# Side-chain substitutions in an antibody Fv against a Streptomyces transcriptional regulator

The target was a transcriptional regulator from Streptomyces, or possibly one domain of it: MLATRLSAMLPGVATVRVTLRDPRMGWPRIDASAHDEHGKRVRVSHAQSQVAARWIIRAHPEAGWQQSRAFNLRTAELDADGGR

The starting Fv, with its heavy and light chains each numbered sequentially, was: VH: EVKLHQSGAELVNPGASVKISCKAPGYPFGFLYIEWVKQRPGHGLEWIGEIDVGRGSTNYNEKFKDKATFTADTSSNTAYMQLSSLTSDDSAVYYCAKDDFEYWGQGTTVTVSS VL: DIELTQSPSSMYASLGERVTITCKASQDVSDDLNWFQQKPGKSPKTLIYHASSLQDGVPSRFSGSGSGQDYSLIISSLEFEDMGIYYCLQSNKDPLTFGGGTKLELK

Predicted starting complex, target first:
Amino acid sequence: MLATRLSAMLPGVATVRVTLRDPRMGWPRIDASAHDEHGKRVRVSHAQSQVAARWIIRAHPEAGWQQSRAFNLRTAELDADGGR
Amino acid sequence: EVKLHQSGAELVNPGASVKISCKAPGYPFGFLYIEWVKQRPGHGLEWIGEIDVGRGSTNYNEKFKDKATFTADTSSNTAYMQLSSLTSDDSAVYYCAKDDFEYWGQGTTVTVSS
Amino acid sequence: DIELTQSPSSMYASLGERVTITCKASQDVSDDLNWFQQKPGKSPKTLIYHASSLQDGVPSRFSGSGSGQDYSLIISSLEFEDMGIYYCLQSNKDPLTFGGGTKLELK
């Protein structure tokens, strides 16, 4: 499922944090960052981060993204890492 | 319009420490990464590391791991870099930048007296 | 560490000229290559992120291209205000590393 596909694409990543920023022209800007199980940033390519973020957003159509949300790759839960 | 504001120039003695601030108002808390960069004449630009202001987690360039310490104050949206055991090699302009260098601070000049 | 080699180290160009500055990485950086402009006495300003994406507020005469290890910054028609030093940065692998810079001077 989503969590399994993300884990395969992003080795060593435990969470992906996603925010949509206010658009200026056209499509919103997606900010995404990946983190290991200790909360340390894992450097992933921009392309991988954008794919991951779009998959997470698509899988959660009821979520708001104007504030950051965290997707946990182990539990497959949005905001499971402390609810922030 | 977002601007990063850094603390003012420092003139310090060898062996001392200095703490530089970088304030980044106007952005959602929790996804504010502050990057730190060193610029010396003849040495170009060097990435020191980064801090997630919201979570406090740090990521250092190994070259600077024993020189720089990052902290943050979440309530004021301010990041700090402390430089320790200063030598003349630490004389430089230090920049902060936000979120993968989207915007840069104005720079802070540190001069270590010889 | 990934080494970035910029070419040329300096150049002169006339107003209205097309200017091309290159950045070669020592290994594939997967389009995680960024360009900055620094004018004398000022902080760097981001021009291009992720190889070809134009930063908000940057004039459209600036563009970026390339892939893999080879990237270019292009100024389609040089303006007086474009004088300064241009740096590339790779953000694909830690530590993040900068190119040595290209000084652009008006002829």

All structures and effects on binding described here were computed, and none was measured experimentally.

## Light Leu96 to Arg

The first trial replaced light Leu96, in CDR-L3, with arginine. The leucine only grazed the target's Arg43. The substitution was predicted to weaken binding greatly and was discarded. No reliable pose emerged, but a positive charge so near Arg43 was probably repelled.

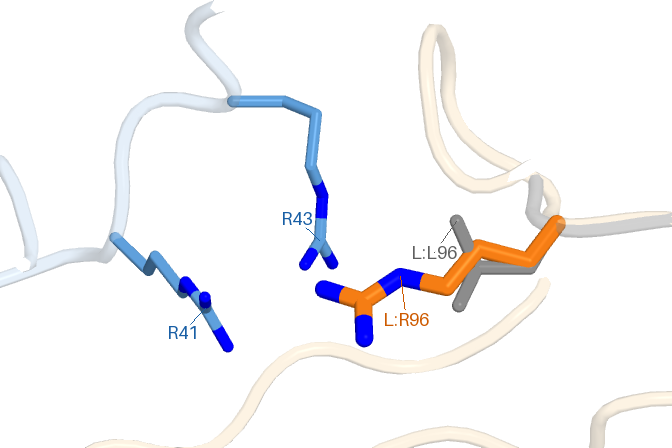
Light Leu96 to Arg, overlaid on the earlier pose near target Arg41 and Arg43, with the old side chain gray, the new one orange and target residues blue. Here and below, any dashes link polar atoms that lie close in one sampled model; the text goes by what most predictions agree on, which may be fewer bonds.

## Heavy Phe29 to Asn

Heavy Phe29, in CDR-H1, had no consistent contact with the target. With asparagine there, the modelled interaction got stronger, and the variant became the best design so far. Asn29 lay against target Gln66 and Gln67 and formed a backbone-to-backbone hydrogen bond with Ser68, although heavy Tyr33 lost its bond to target His35. A smaller, polar residue plausibly suited this polar loop.

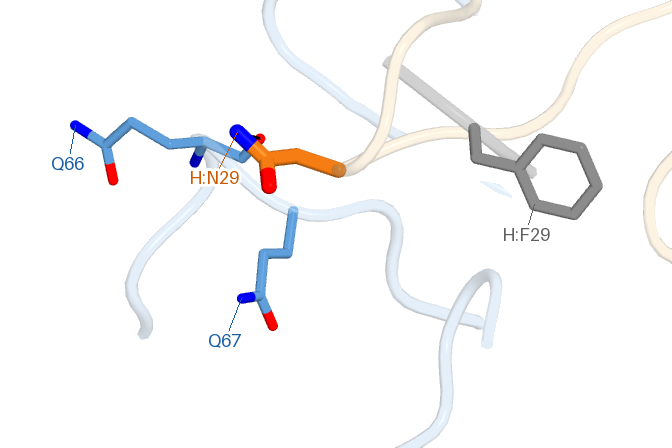
Heavy Phe29 to Asn beside target Gln66 and Gln67, with the old binder overlaid on the new pose.

## Light Leu96 to Glu

Light Leu96, now resting against target Arg43, was changed to glutamate. The predicted effect was negative, so leucine stayed. Glu96 kept the contact and added a salt bridge to Arg43, which perhaps did not repay the cost of stripping water from a carboxylate. Since both charges had fared poorly, the position appeared to prefer a neutral side chain.

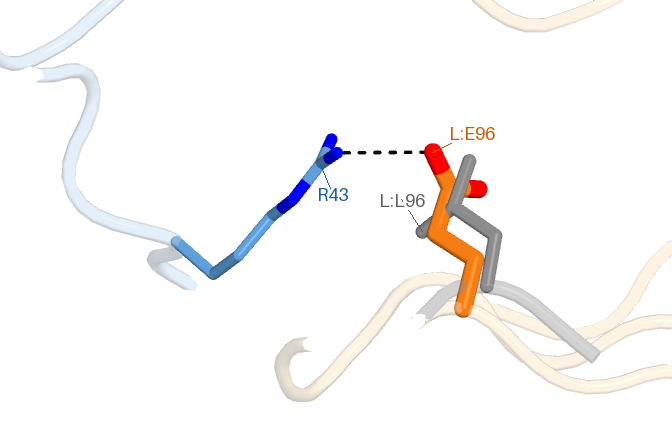
Light Leu96 to Glu beside target Arg43.

## Light Asp94 to Tyr

Tyrosine replaced light Asp94, a CDR-L3 residue that lay against target Arg43 and formed a salt bridge with it. The modelled interface improved, and the substitution was carried forward. Tyr94 covered both Val42 and Arg43, while heavy Glu35 gained a salt bridge to Arg43. Heavy Tyr33 regained its bond to target His35, and the heavy Thr58 backbone bonded to target Lys40. The ring may have added useful surface while other acids balanced the arginine's charge.

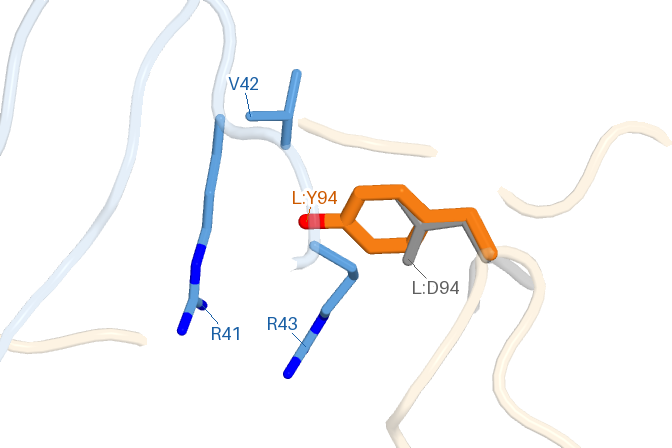
Light Asp94 to Tyr beside target Arg41, Val42 and Arg43.

## Heavy Glu102 to His and light His50 to Tyr

Heavy Glu102, in CDR-H3, formed a salt bridge with target Arg21, and light His50, in CDR-L2, touched and hydrogen-bonded to target His46. They became histidine and tyrosine, respectively. Together they were predicted to strengthen binding, and both were kept.

Both new rings met target Trp27, and Tyr50 still touched His46. Heavy Asp99 and Tyr103 also reached Trp27, while heavy Asn29 lost its bond to target Ser68. Enclosing the large tryptophan ring probably outweighed the lost polar contacts, though this trial could not apportion the credit.

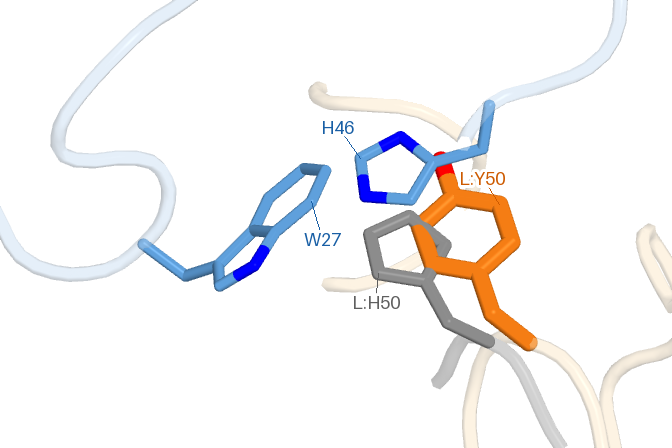
Light His50 to Tyr beside target Trp27 and His46.

## Heavy Asp52 to Glu

Heavy Asp52, the CDR-H2 salt-bridge partner of target Arg17, was lengthened to glutamate. The modelled interaction was essentially unchanged, and aspartate was retained. The bridge survived, while small gains and losses occurred elsewhere, suggesting that either acid could serve.

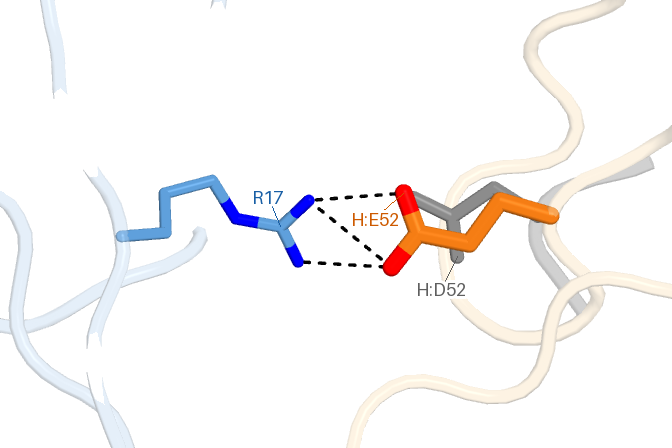
Heavy Asp52 to Glu beside target Arg17.

## Heavy Asp100 to Lys

In CDR-H3, heavy Asp100 formed a salt bridge with target Arg43. When lysine took its place, the modelled interface deteriorated sharply, and the variant was set aside. It had no dependable pose. Reversing the charge presumably turned attraction into repulsion beside the target's Arg41 and Arg43.

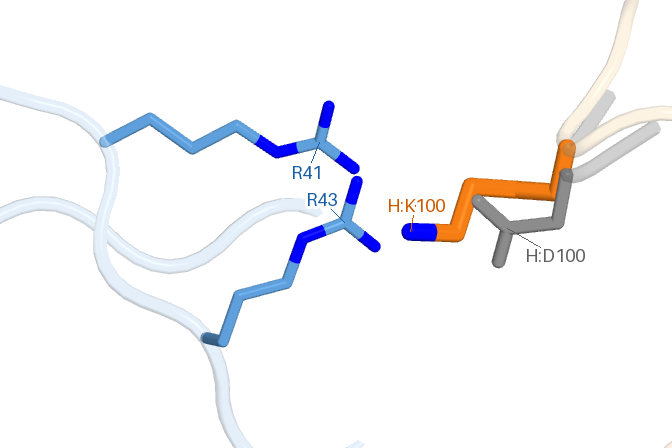
Heavy Asp100 to Lys, overlaid on the earlier pose near target Arg41 and Arg43.

## Heavy Asp100 to Lys and heavy His102 to Ala

This trial paired lysine in place of heavy Asp100, the partner of target Arg43, with alanine in place of heavy His102, which touched target Trp27. The predicted effect was strongly negative, and neither was kept. The complex could not be placed with confidence. Lys100 alone had done the same, so the alanine's effect remained unknown.

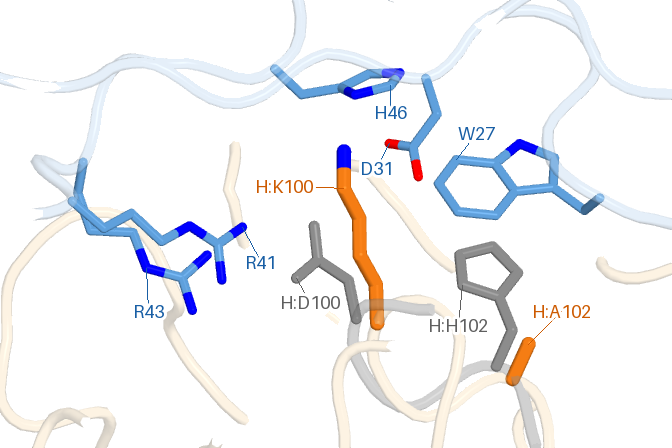
Heavy Asp100 to Lys and His102 to Ala, overlaid on the earlier pose near target Trp27, Arg41 and Arg43.

## Light Asp32 to Ser

Light Asp32, in CDR-L1, sat against target Ser45 and hydrogen-bonded to the His46 backbone. Serine there was predicted to leave binding much as it was and was not adopted. It merely brushed target Val44, Ser45 and His46, while heavy Asp99 and Tyr103 gained contacts with target Trp27. The aspartate's bond was apparently dispensable, or offset by these shifts.

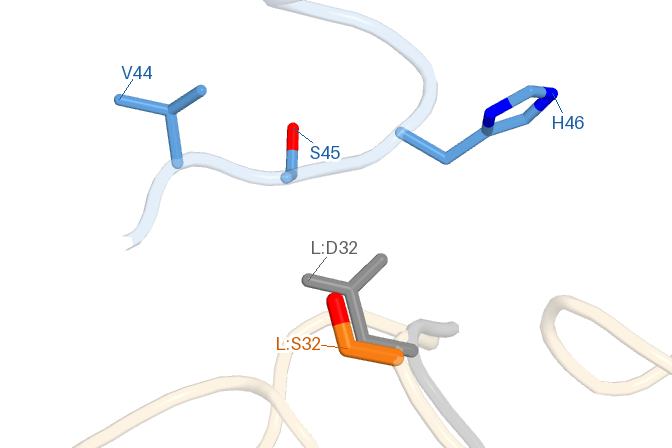
Light Asp32 to Ser beside target Val44, Ser45 and His46.

## Heavy Tyr27 to Trp

Tryptophan replaced heavy Tyr27, a CDR-H1 residue that hydrogen-bonded to target Arg21 and lay against both Arg21 and Met25. The predicted effect was neutral, and tyrosine stayed. The larger ring made only glancing contact with Met25, so the tyrosine's contacts probably contributed little.

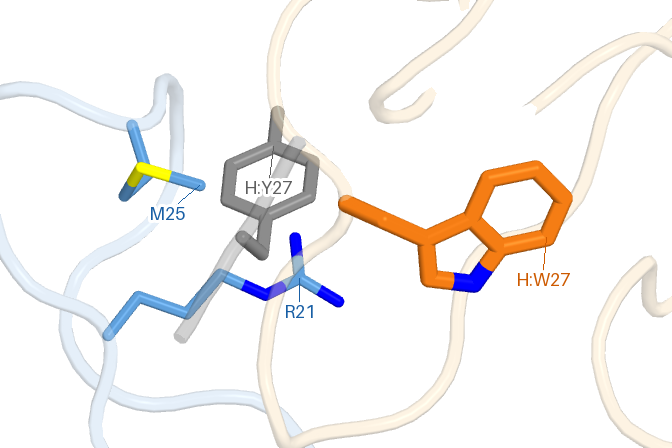
Heavy Tyr27 to Trp beside target Arg21 and Met25.

## Heavy Phe31 to Tyr

Heavy Phe31, in CDR-H1, spread across the target's strands at Arg17, Val18, Thr19, Asp31, Ala32 and Ser33. Changing it to tyrosine made little difference to the modelled interface, and phenylalanine was kept. Tyr31 touched only Arg17, and heavy Tyr33 and Asp52 lost their bonds to that arginine, while heavy Asp100 gained a salt bridge to target Arg41. The contacts did not explain why these losses cost so little.

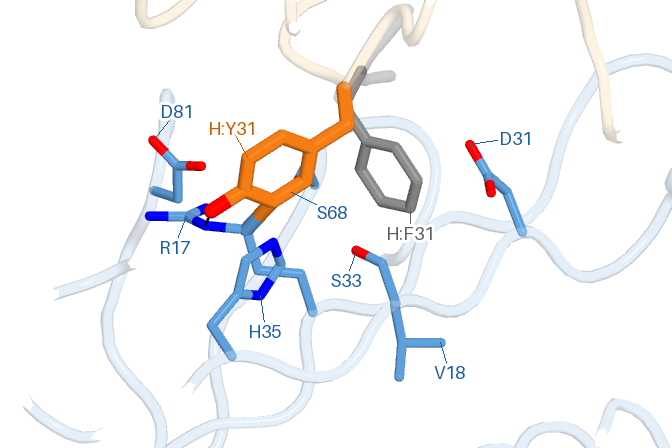
Heavy Phe31 to Tyr near target Arg17, Val18, Asp31 and Ser33.

## Heavy Asp100 to Lys and light Tyr50 to His

Heavy Asp100, paired with target Arg43, became lysine, while light Tyr50, against target Trp27 and His46, reverted to histidine. The modelled interaction got much weaker, and the best design so far stood. As in each earlier Lys100 variant, no credible pose was found, so the charge reversal probably masked any effect of His50.

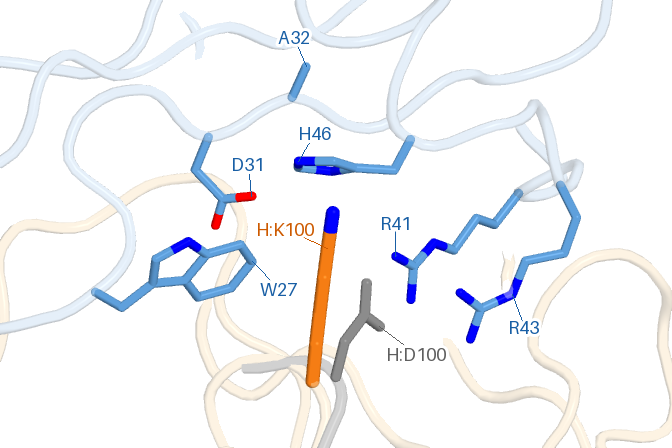
Heavy Asp100 to Lys, overlaid on the earlier pose near target Trp27, Arg41, Arg43 and His46.

## Heavy Gly30 to His

Histidine was introduced at heavy Gly30, where CDR-H1 only skimmed target Thr19 and Ser68. Predicted binding hardly moved, and glycine remained. His30 settled against target Thr19 and Met25, and heavy Asn29 recovered its backbone bonding to Ser68. There seemed to be room for a ring, but the added contacts brought no clear benefit.

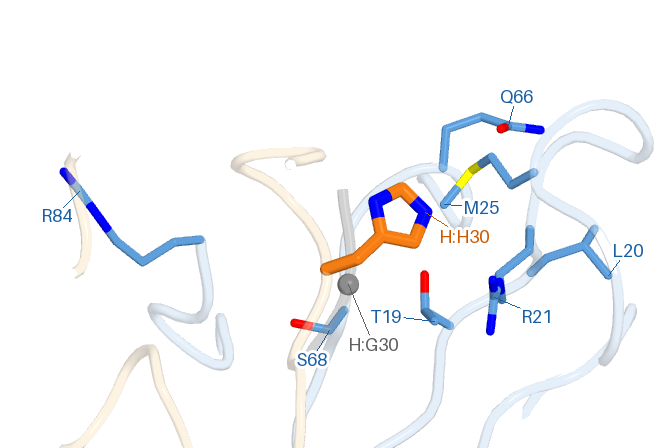
Heavy Gly30 to His near target Thr19, Met25 and Ser68.

## Heavy Lys98 to Leu and light Ser91 to Arg

Heavy Lys98, in CDR-H3 near the like charge of target Arg21, became leucine, and light Ser91, in CDR-L3 and scarcely touching target Arg43, became arginine. The pair was predicted to weaken binding and was dropped.

Leu98 reached target Trp27, but heavy Asp99 lost its contacts with target Trp27 and Pro28. Arg91 made a backbone hydrogen bond to Arg43 while bringing a positive charge close to it, and heavy Asp100 lost its bridge to Arg43. That repulsion was a plausible cause, although neither substitution was tested alone.

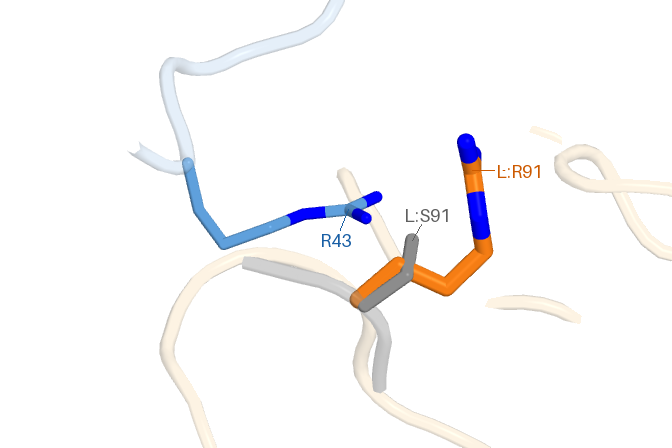
Light Ser91 to Arg beside target Arg43.

## Light Tyr94 to Phe

Light Tyr94, which covered target Val42 and Arg43, was changed to phenylalanine. The modelled interaction stayed about as strong, and tyrosine was retained. Phe94 lay against target Arg41 and Arg43, implying that the hydroxyl was not essential.

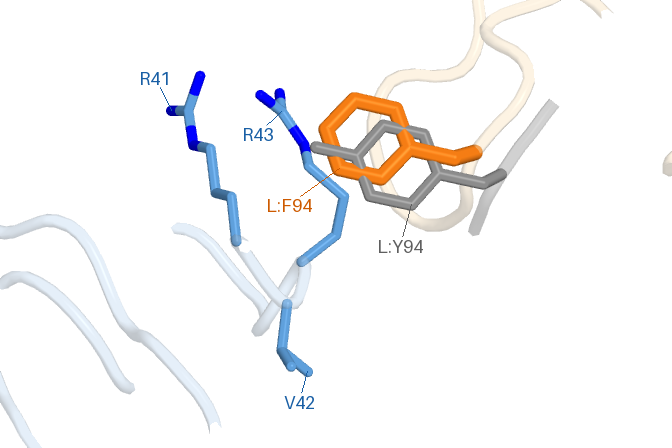
Light Tyr94 to Phe beside target Arg41, Val42 and Arg43.

## Light Tyr50 to His and light Tyr94 to Asp

Light Tyr50, against target Trp27 and His46, and light Tyr94, against target Val42 and Arg43, returned to histidine and aspartate. The predicted effect was negligible, and the tyrosines stayed. His50 touched only His46, and Asp94 restored its bridge to Arg43 as heavy Glu35 lost its own. The earlier benefit of Tyr94 therefore seemed to depend on context. This variant differed from the design of the second trial only by heavy His102, pointing indirectly to that residue's value.

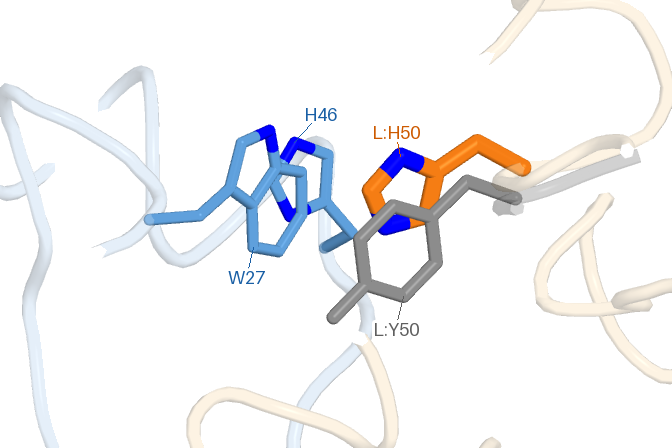
Light Tyr50 to His beside target Trp27 and His46.

## The resulting design

The best design overall carried heavy Phe29 to Asn, heavy Glu102 to His, light His50 to Tyr and light Asp94 to Tyr. Its pose was modelled with confidence, and it was predicted to bind far more strongly than the starting Fv.

Its sequence was: VH: EVKLHQSGAELVNPGASVKISCKAPGYPNGFLYIEWVKQRPGHGLEWIGEIDVGRGSTNYNEKFKDKATFTADTSSNTAYMQLSSLTSDDSAVYYCAKDDFHYWGQGTTVTVSS VL: DIELTQSPSSMYASLGERVTITCKASQDVSDDLNWFQQKPGKSPKTLIYYASSLQDGVPSRFSGSGSGQDYSLIISSLEFEDMGIYYCLQSNKYPLTFGGGTKLELK

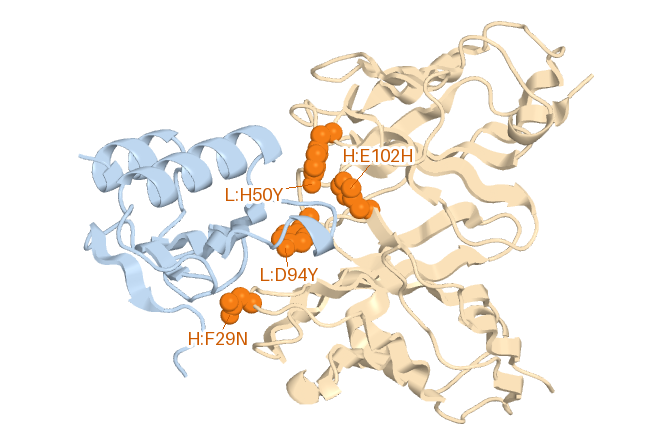
The whole final complex, with the target pale blue, the binder pale orange and the side chains that differ from the start as orange spheres.

## What the target wants from a binder

The predictions favored acidic side chains facing target Arg41 and Arg43, supplied by heavy Glu35, Glu50 and Asp100, with direct evidence only for Asp100. Beside them, light 96 did best as a neutral leucine, and light 94 accepted tyrosine or phenylalanine, or aspartate in some contexts.

Around target Trp27, the predictions favored ring contacts from heavy His102 and light Tyr50, with the tyrosine's contribution less certain. The target's Gln66 loop suited a small polar residue at heavy 29, and target Arg17 paired with either acid at heavy 52. Heavy 27, 30 and 31 and light 32 tolerated the substitutions tried without gaining from them.

Above all, the predictions argued against new positive charge near target Arg43, as at heavy 100, light 96 and possibly light 91. They also disfavored an acid at light 96, even though it formed a salt bridge.